The surface this binder covers, on a bacterial cyclic nucleotide-binding domain-containing protein, is one face of a long helix, together with a short neighbouring helix and nearby loops and strands. It mixes nonpolar patches with charged and polar side chains. The binder is a 69-residue miniprotein that lays two helices against it.

Target sequence: MLKKIDVTRHIKIVEKIPFVRNLSLHQMQQVLQAGSLETHPVGHLLCKDGEKSTAMYILLAGELAVRDGSTLLANVMPVDIVGEMGVITNQSRCATIEVVRDVTVIKVGKMQFDALLKQDVDMAARIYKNMLDSLSQKLRSNNERLSESKGQDNLLLAASV

Starting binder: SSRRDDDEYLRELERRGRQLEREFDELERERDSGDDGDSEVSPESRWNLLQLAFDYLSDVQRYERRRRR

The two are predicted to dock like this:
């Protein structure tokens, strides 16, 4: 077994990520086979805010930071996926993704992924449901935040006195 | 480009957010109903809602970035 990278082994690593939850073994194999392994050093940008979304990345090792300008929005730890929203929604990147600890990723190209979803309607339904589940909490949190800002002083402003 | 325009835009963002939340809730209820051959949620419906939600959250982010000045 010295020369083979077993796609089945990578499936066992990634199968618990919410994005691919409840995909069949065959569907998981198809997603991974559409991708390629890459490594990148600290400081490398996987994508920049405003760029076209041409790929998504499954983080296998290392650490990524998601930024809006100088503002850190999130750290991404293995094992997880980034860049999927722009690929699925056909939108430009809304954030910069920077390597902050040397990474190993599986890069999945948009064209290859779109072809998979077009051919496998069940996969598309499962992927979209998983993404909607992920977004629902963010939407609720956002709605509460906007409602609270209408007529309330922010406690952080008060604390500065 | 005035204070009135900003207030109106914020109200529009709030309306869009609440409408999206209702659509998410509606989709979830249809799935949970488990009707006899009814109410299977299509991939197209899910994809459309994803597009709307992503566009909305992007608009909120741009609005908040602009307001920081």
């Amino acid at each position: 077994m010295l020369k083979k990278i077993d796609v089945t082994r990578h499936i066992k690593i990634v199968e618990k990520i919410p994005f691919v939850r409840n995909l069949s073994l065959h569907q998981m194999q198809q997603v991974l086979q559409a991708g390629s392994l890459e490594t990148h050093p600290v400081g490398h940008l996987l994508c920049k805010d405003g760029e076209k979304s041409t790929a998504m990345y499954i983080l296998l090792a290392g650490e990524l930071a998601v930024r809006d300008g100088s503002t850190l929005l999130a750290n991404v730890m293995p094992v997880d996926i980034v860049g999927e929203m722009g690929v699925i929604t056909n939108q430009s990147r809304c954030a910069t993704i920077e390597v902050v600890r040397d990474v190993t990723v599986i890069k999945v190209g948009k064209m290859q992924f779109d072809a998979l979803l077009k051919q496998d309607v069940d996969m598309a339904a499962r992927i979209y449901k998983n993404m909607l589940d992920s977004l629902s909490q963010k939407l609720r949190s956002n709605n509460e935040r906007l409602s609270e800002s209408k007529g309330q002083d922010n406690l952080l402003l008060a604390a500065s006195v | 480009s005035s204070r009135r325009d900003d207030d109106e835009y914020l109200r529009e963002l709030e309306r869009r957010g609440r409408q999206l939340e209702r659509e998410f809730d509606e989709l979830e209820r249809e799935r949970d109903s488990g009707d006899d051959g009814d109410s299977e949620v299509s991939p197209e419906s899910r994809w459309n809602l994803l597009q709307l939600a992503f566009d909305y959250l992007s608009d909120v982010q741009r609005y908040e970035r602009r307001r920081r000045r």

All the structures and binding outcomes here are computed, and none has been measured.

## Round 1

Q: What is the net effect on binding when the starting design is altered to give E14N+F24E?

A: A predicted net loss. Binder F24 lies against target L132, L135, S136 and L139. Glutamate keeps only S136, now with a hydrogen bond, and brings a negative charge close to target D133. Binder N14 touches target L146 but gives up the salt bridge to K150. Both the lost nonpolar cover and the poorer charge pairing plausibly hurt.

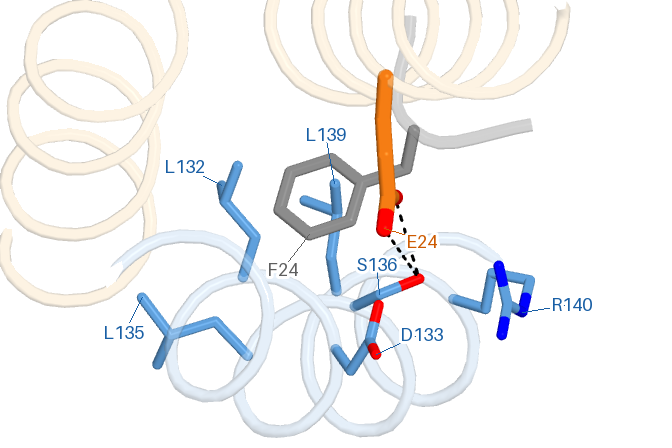
F24E, with the old side chain in gray, the new one in orange, and target residues including L132, D133, S136 and L139 in blue. Dashes in these pictures mark polar contacts in a single prediction; the discussion ignores those that don't recur across predictions.

## Round 2

Q: Evaluate E14W+V60N+E64T+R65Y: better binder, worse binder, or equivalent?

A: A far worse binder, as modelled. The variant cannot be placed reliably, so we have only the old contacts to reason from. Binder E14, E64 and R65 form salt bridges with target K150, R145 and the D49/D68 pair, respectively, and all three charges vanish. Binder V60 also turns polar beside target L146.

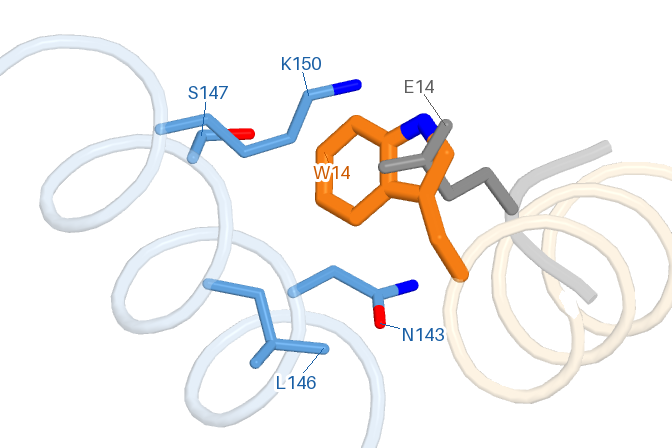
E14W near target L146, S147 and K150.

## Round 3

Q: If we swap in R18N+E21D+P43A+L50A, does the binder hold onto the target any differently?

A: Yes, its predicted hold is far weaker, with no trustworthy pose. Binder P43 rests on target V121, A125 and Y128, and binder L50 on Y128, M131 and L132. Alanines probably leave this nonpolar patch underfilled. Binder E21, which reaches target R140 and N143, is shortened too, while binder R18 has little contact to lose.

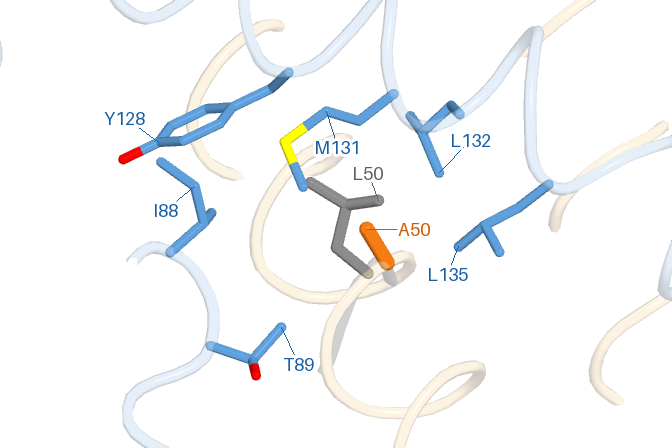
L50A laid onto the earlier design's pose, near target Y128, M131 and L132.

## Round 4

Q: What is the net effect on binding of F24Y+L50M+F54Y+Y56H?

A: A predicted net gain, and this becomes the running best. Binder Y24 keeps a ring against target L132 and S136, trades L135 and L139 for D133 and R140, and hydrogen-bonds to D133. Flexible binder M50 retains leucine's partners and adds target I88 and L135.

There are losses too. Binder Y54 keeps target M85 and Q91 but leaves T89 and C94, and binder H56 loses tyrosine's hydrogen bond to target N142. Positions 24 and 50 offer the likeliest explanation, although no mutation is tested alone.

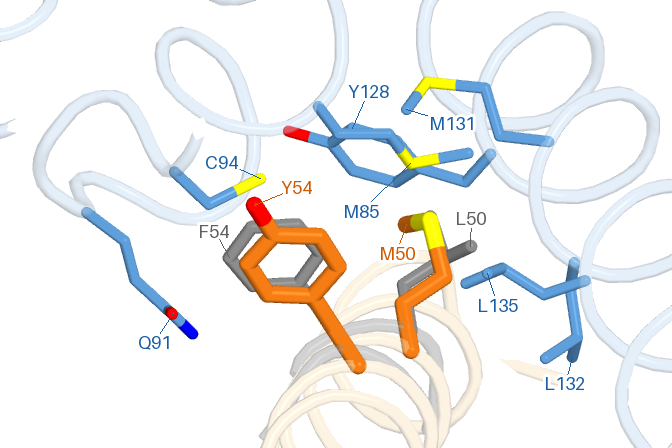
L50M and F54Y among target M85, Q91, Y128, M131, L132 and L135.

## Round 5

Q: Is R3E+E14Y a better binder, a worse binder, or equivalent?

A: Worse, by prediction. Binder position 3 makes no lasting contact either way. In the running best, binder E14 rests on target L146, and tyrosine adds S147. Elsewhere, backbone hydrogen bonds appear while binder M50 slips off target L132. These mixed changes do not clearly explain the loss.

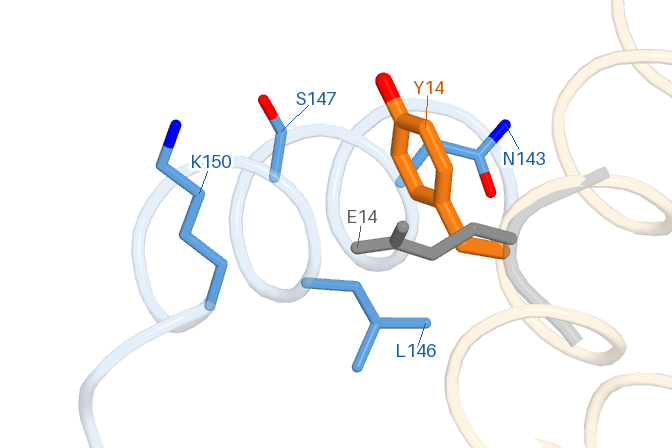
E14Y beside target L146 and S147.

## Round 6

Q: With R11N+E14Q+M50K+D55Q swapped in, does the binder hold on any differently?

A: Yes, it is expected to hold far less well, and no dependable pose emerges. M50K is the chief suspect, since it would bury a charge among target I88, Y128, M131, L132 and L135. However, D55Q also alters the hydrogen-bond partner of target Q91, and E14Q changes a contact with target L146. Binder R11 has no regular partner.

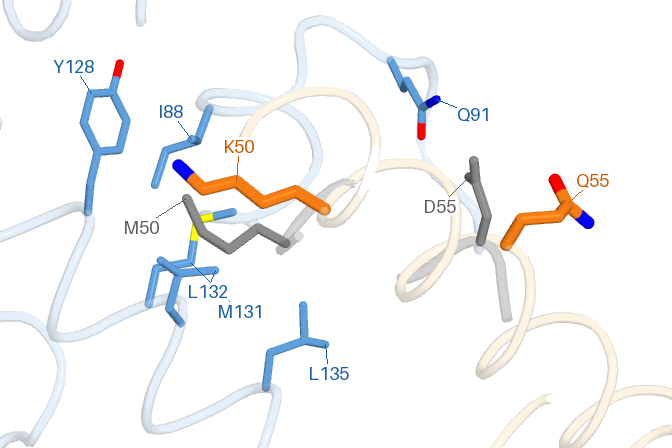
M50K and D55Q near target Q91, Y128, M131 and L135.

## Round 7

Q: What is the net effect when the running best is altered to give E14R+E64A?

A: Essentially none on predicted binding, so the running best stays. Binder R14 keeps the contact with target L146 and adds a hydrogen bond to its backbone. Binder A64 forfeits the salt bridge to target R145, but binder R65 and R68 gain bridges to target D49 and D68, respectively. The gains may offset the loss.

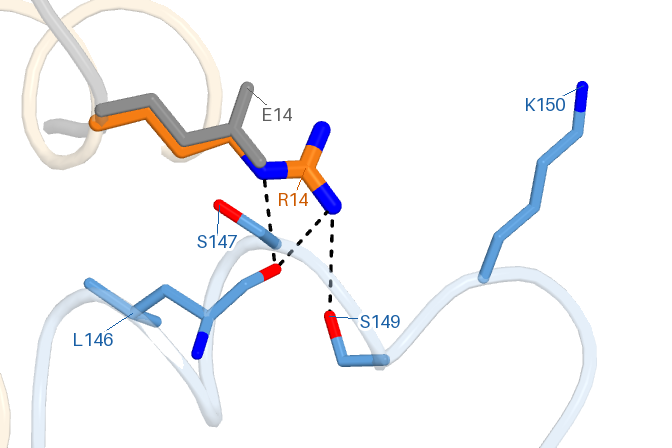
E14R beside target L146 and K150.

## Round 8

Q: Evaluate E14Q+Q51R+V60S+Y63W: better, worse, or equivalent?

A: Worse in the model. Binder Q14 and S60 give up packing on target L146 for hydrogen bonds, to the L146 backbone and N142 respectively. Binder W63 newly reaches target L146 and S149, and binder R51 touches target T89 as glutamine does. Elsewhere, binder P43 leaves target Y128 and binder R65 loses target D68. The new contacts apparently fail to repay the old.

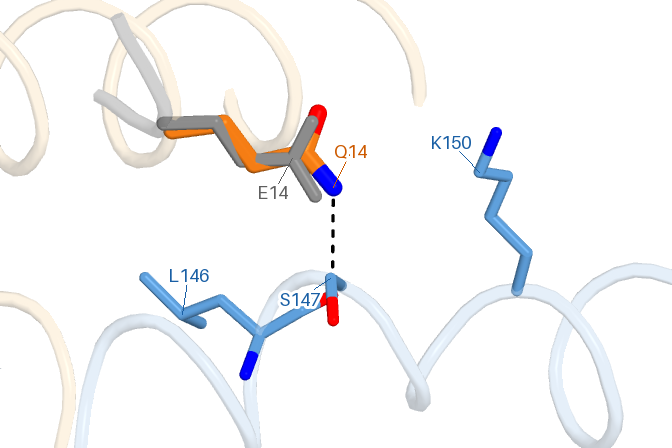
Binder E14Q near target L146, S147 and K150.

## Round 9

Q: If we swap in M50Y+A53V, does the binder's hold change?

A: Yes, it is predicted to weaken. Binder Y50 gains target M85 but loses Y128, and binder Y54 comes away from target Q91. Binder V53 extends alanine's contact with target L135 to L139. A rigid ring at 50 may fit less well than methionine, though the two mutations cannot be separated here.

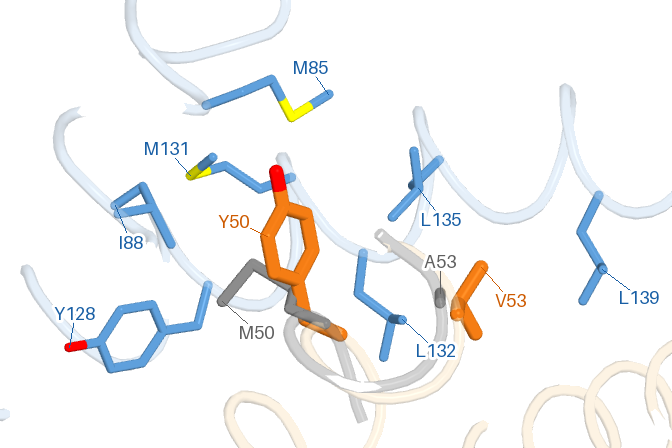
M50Y and A53V among target M85, Y128, L135 and L139.

## Round 10

Q: What net effect does E21W+H56F have on binding?

A: A large predicted loss, and the binder sits differently. Binder E21 forms a salt bridge with target R140 and a hydrogen bond with N143, whereas W21 lands on K129, L132 and D133. Binder F56 lies on target L132, L135 and L139, where histidine only grazes L139, N142 and N143. Trading a polar anchor for more nonpolar surface may favor the shifted arrangement.

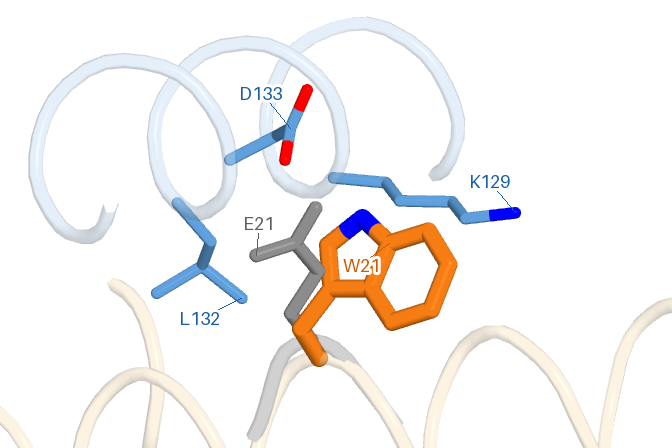
E21W near target K129, L132 and D133, with the old binder laid onto the new pose.

## Round 11

Q: Is V60H+R67N better, worse, or equivalent?

A: A worse binder, as computed. Binder H60 keeps valine's contact with target L146 and adds a hydrogen bond to N142. Binder N67 loses arginine's salt bridge to target D153 and finds no replacement. The lost charge pair, or a polar ring beside leucine, could be responsible.

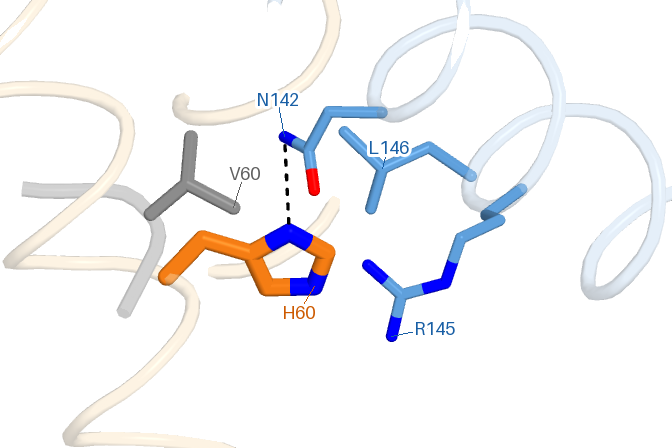
V60H among target N142, R145 and L146.

## Round 12

Q: Does the binder hold on any differently with E14F+G17E+E21A+L57K?

A: Yes, its modelled hold falls sharply, and its placement is uncertain. The backbone of binder G17 hydrogen-bonds to target N143, probably leaving little room for glutamate. E21A removes the links to target R140 and N143. L57K swaps a leucine lying on target K138, L139 and N142 for a lysine that K138 could repel. E14F adds bulk near target L146.

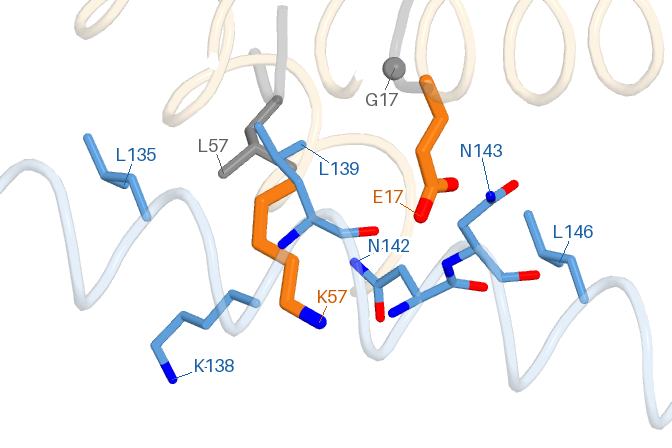
L57K and G17E near target K138, L139, N142 and N143.

## Round 13

Q: What is the net effect on binding of L10N+E21D+D25N+R67A?

A: A predicted net loss. Binder D21 still pairs with target R140 but no longer reaches N143, and binder N25 reduces another R140 salt bridge to a hydrogen bond. Binder N10 loosens leucine's contact with target L146, while binder A67 drops the bridge to target D153. Several weakened contacts probably add up.

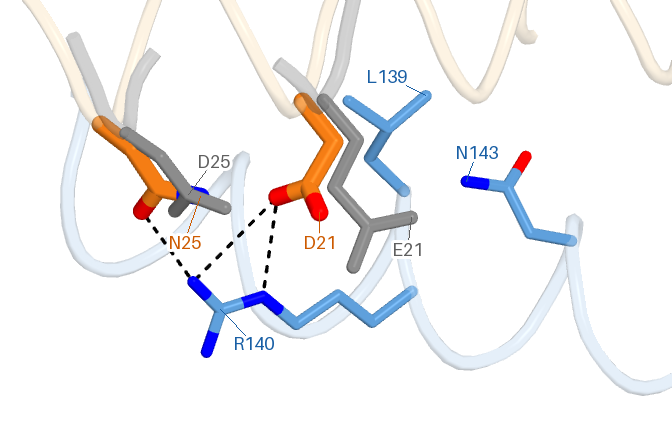
E21D and D25N near target R140 and N143.

## Round 14

Q: Evaluate G37I+A53I: better binder, worse binder, or equivalent?

A: A better binder by prediction, and the new running best. Binder A53 touches only target L135, while isoleucine spans L135 and L139, plausibly filling a nonpolar gap. Binder position 37 lies in a loop, without persistent target contact before or after. That points to position 53, though an indirect effect from the loop remains possible.

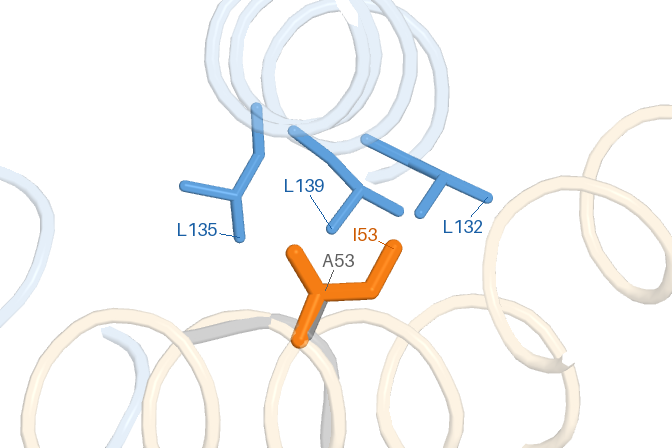
A53I beside target L132, L135 and L139.

## Round 15

Q: If we swap in E14V+L20D, does the hold on the target change?

A: Yes, it is expected to be far weaker, and the model settles on no reliable pose. In this running best, binder E14 touches target L146 and forms a salt bridge with K150, which valine cannot do. Binder L20 only brushes target L139, but aspartate could put a charge by that leucine or destabilize the binder's own helix.

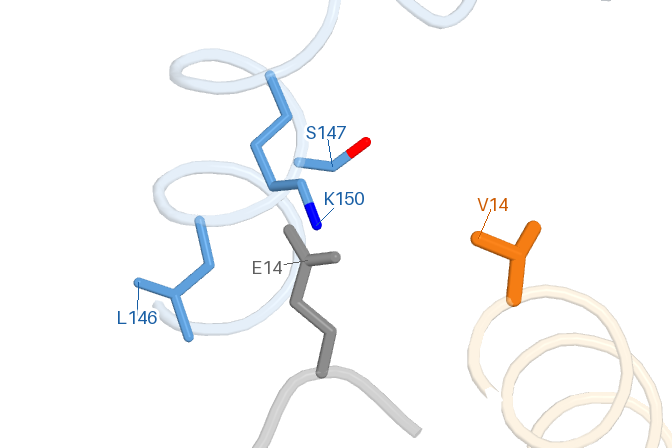
E14V laid onto the earlier design's pose, near target L146 and K150.

## Round 16

Q: What is the net effect when the running best is altered to give R31N+Q51E+I53A+E64D?

A: A large loss in predicted binding. Binder A53 gives up target L139, and the shorter binder D64 loses target R145 and touches L155 instead. The salt bridge from binder E14 to target K150 also disappears. Binder positions 31 and 51 remain marginal contacts. The result fits a role for I53 without isolating it.

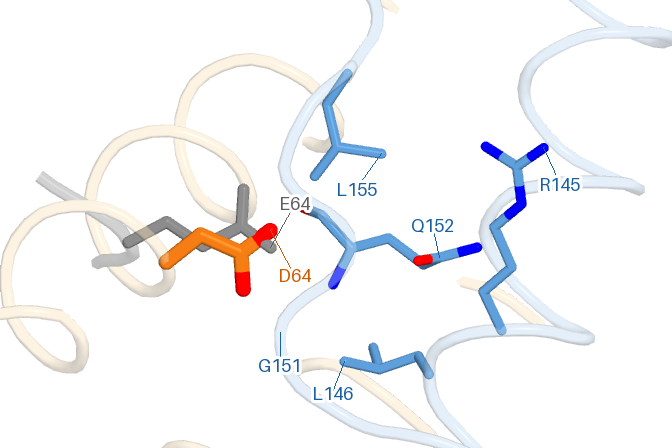
E64D near target R145 and L155.

## What the target wants

The best design overall comes from round 14 and carries F24Y+G37I+L50M+A53I+F54Y+Y56H. It is predicted to bind far better than the start, with a confidently modelled interface.

Final binder: SSRRDDDEYLRELERRGRQLEREYDELERERDSGDDIDSEVSPESRWNLMQLIYDHLSDVQRYERRRRR

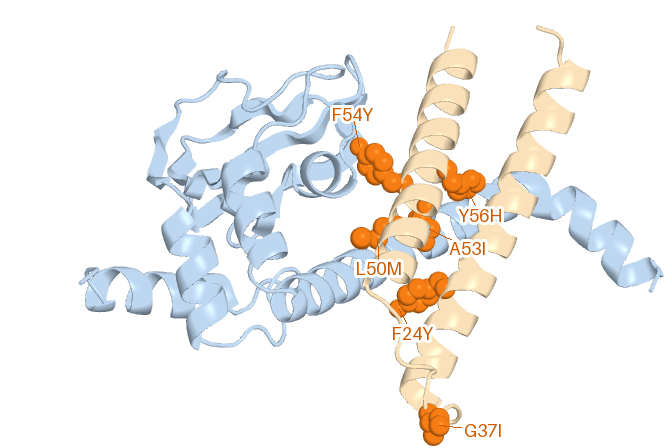
The final complex, with the target in pale blue, the binder in pale orange, and side chains that differ from the start as orange spheres.

Because the mutations come in groups, preferences at single positions are inferences. The predictions favor a well-filled nonpolar core along target Y128, M131, L132, L135 and L139. The binder supplies P43, W47 and L49, a flexible methionine at 50, a branched isoleucine at 53 and leucine at 57. Binder Y24 suits the edge, with its ring on target L132 and its hydroxyl available to D133. Binder Y54 covers target M85, and binder V60 covers target L146.

Around that core, the predictions favor complementary charges: binder E21 and D25 for target R140, and binder R65 for target D49 and D68. Binder G17 allows a close approach to target N143. Binder E14 and E64 pair with target K150 and R145, but appear more negotiable, since E14R+E64A comes out about even.

The predictions argue against shrinking or charging the core, placing an acid at binder position 24, shortening or replacing binder E21, and removing several salt bridges at once. Extra aromatic bulk or a new hydrogen bond does not reliably make up for the contacts it displaces.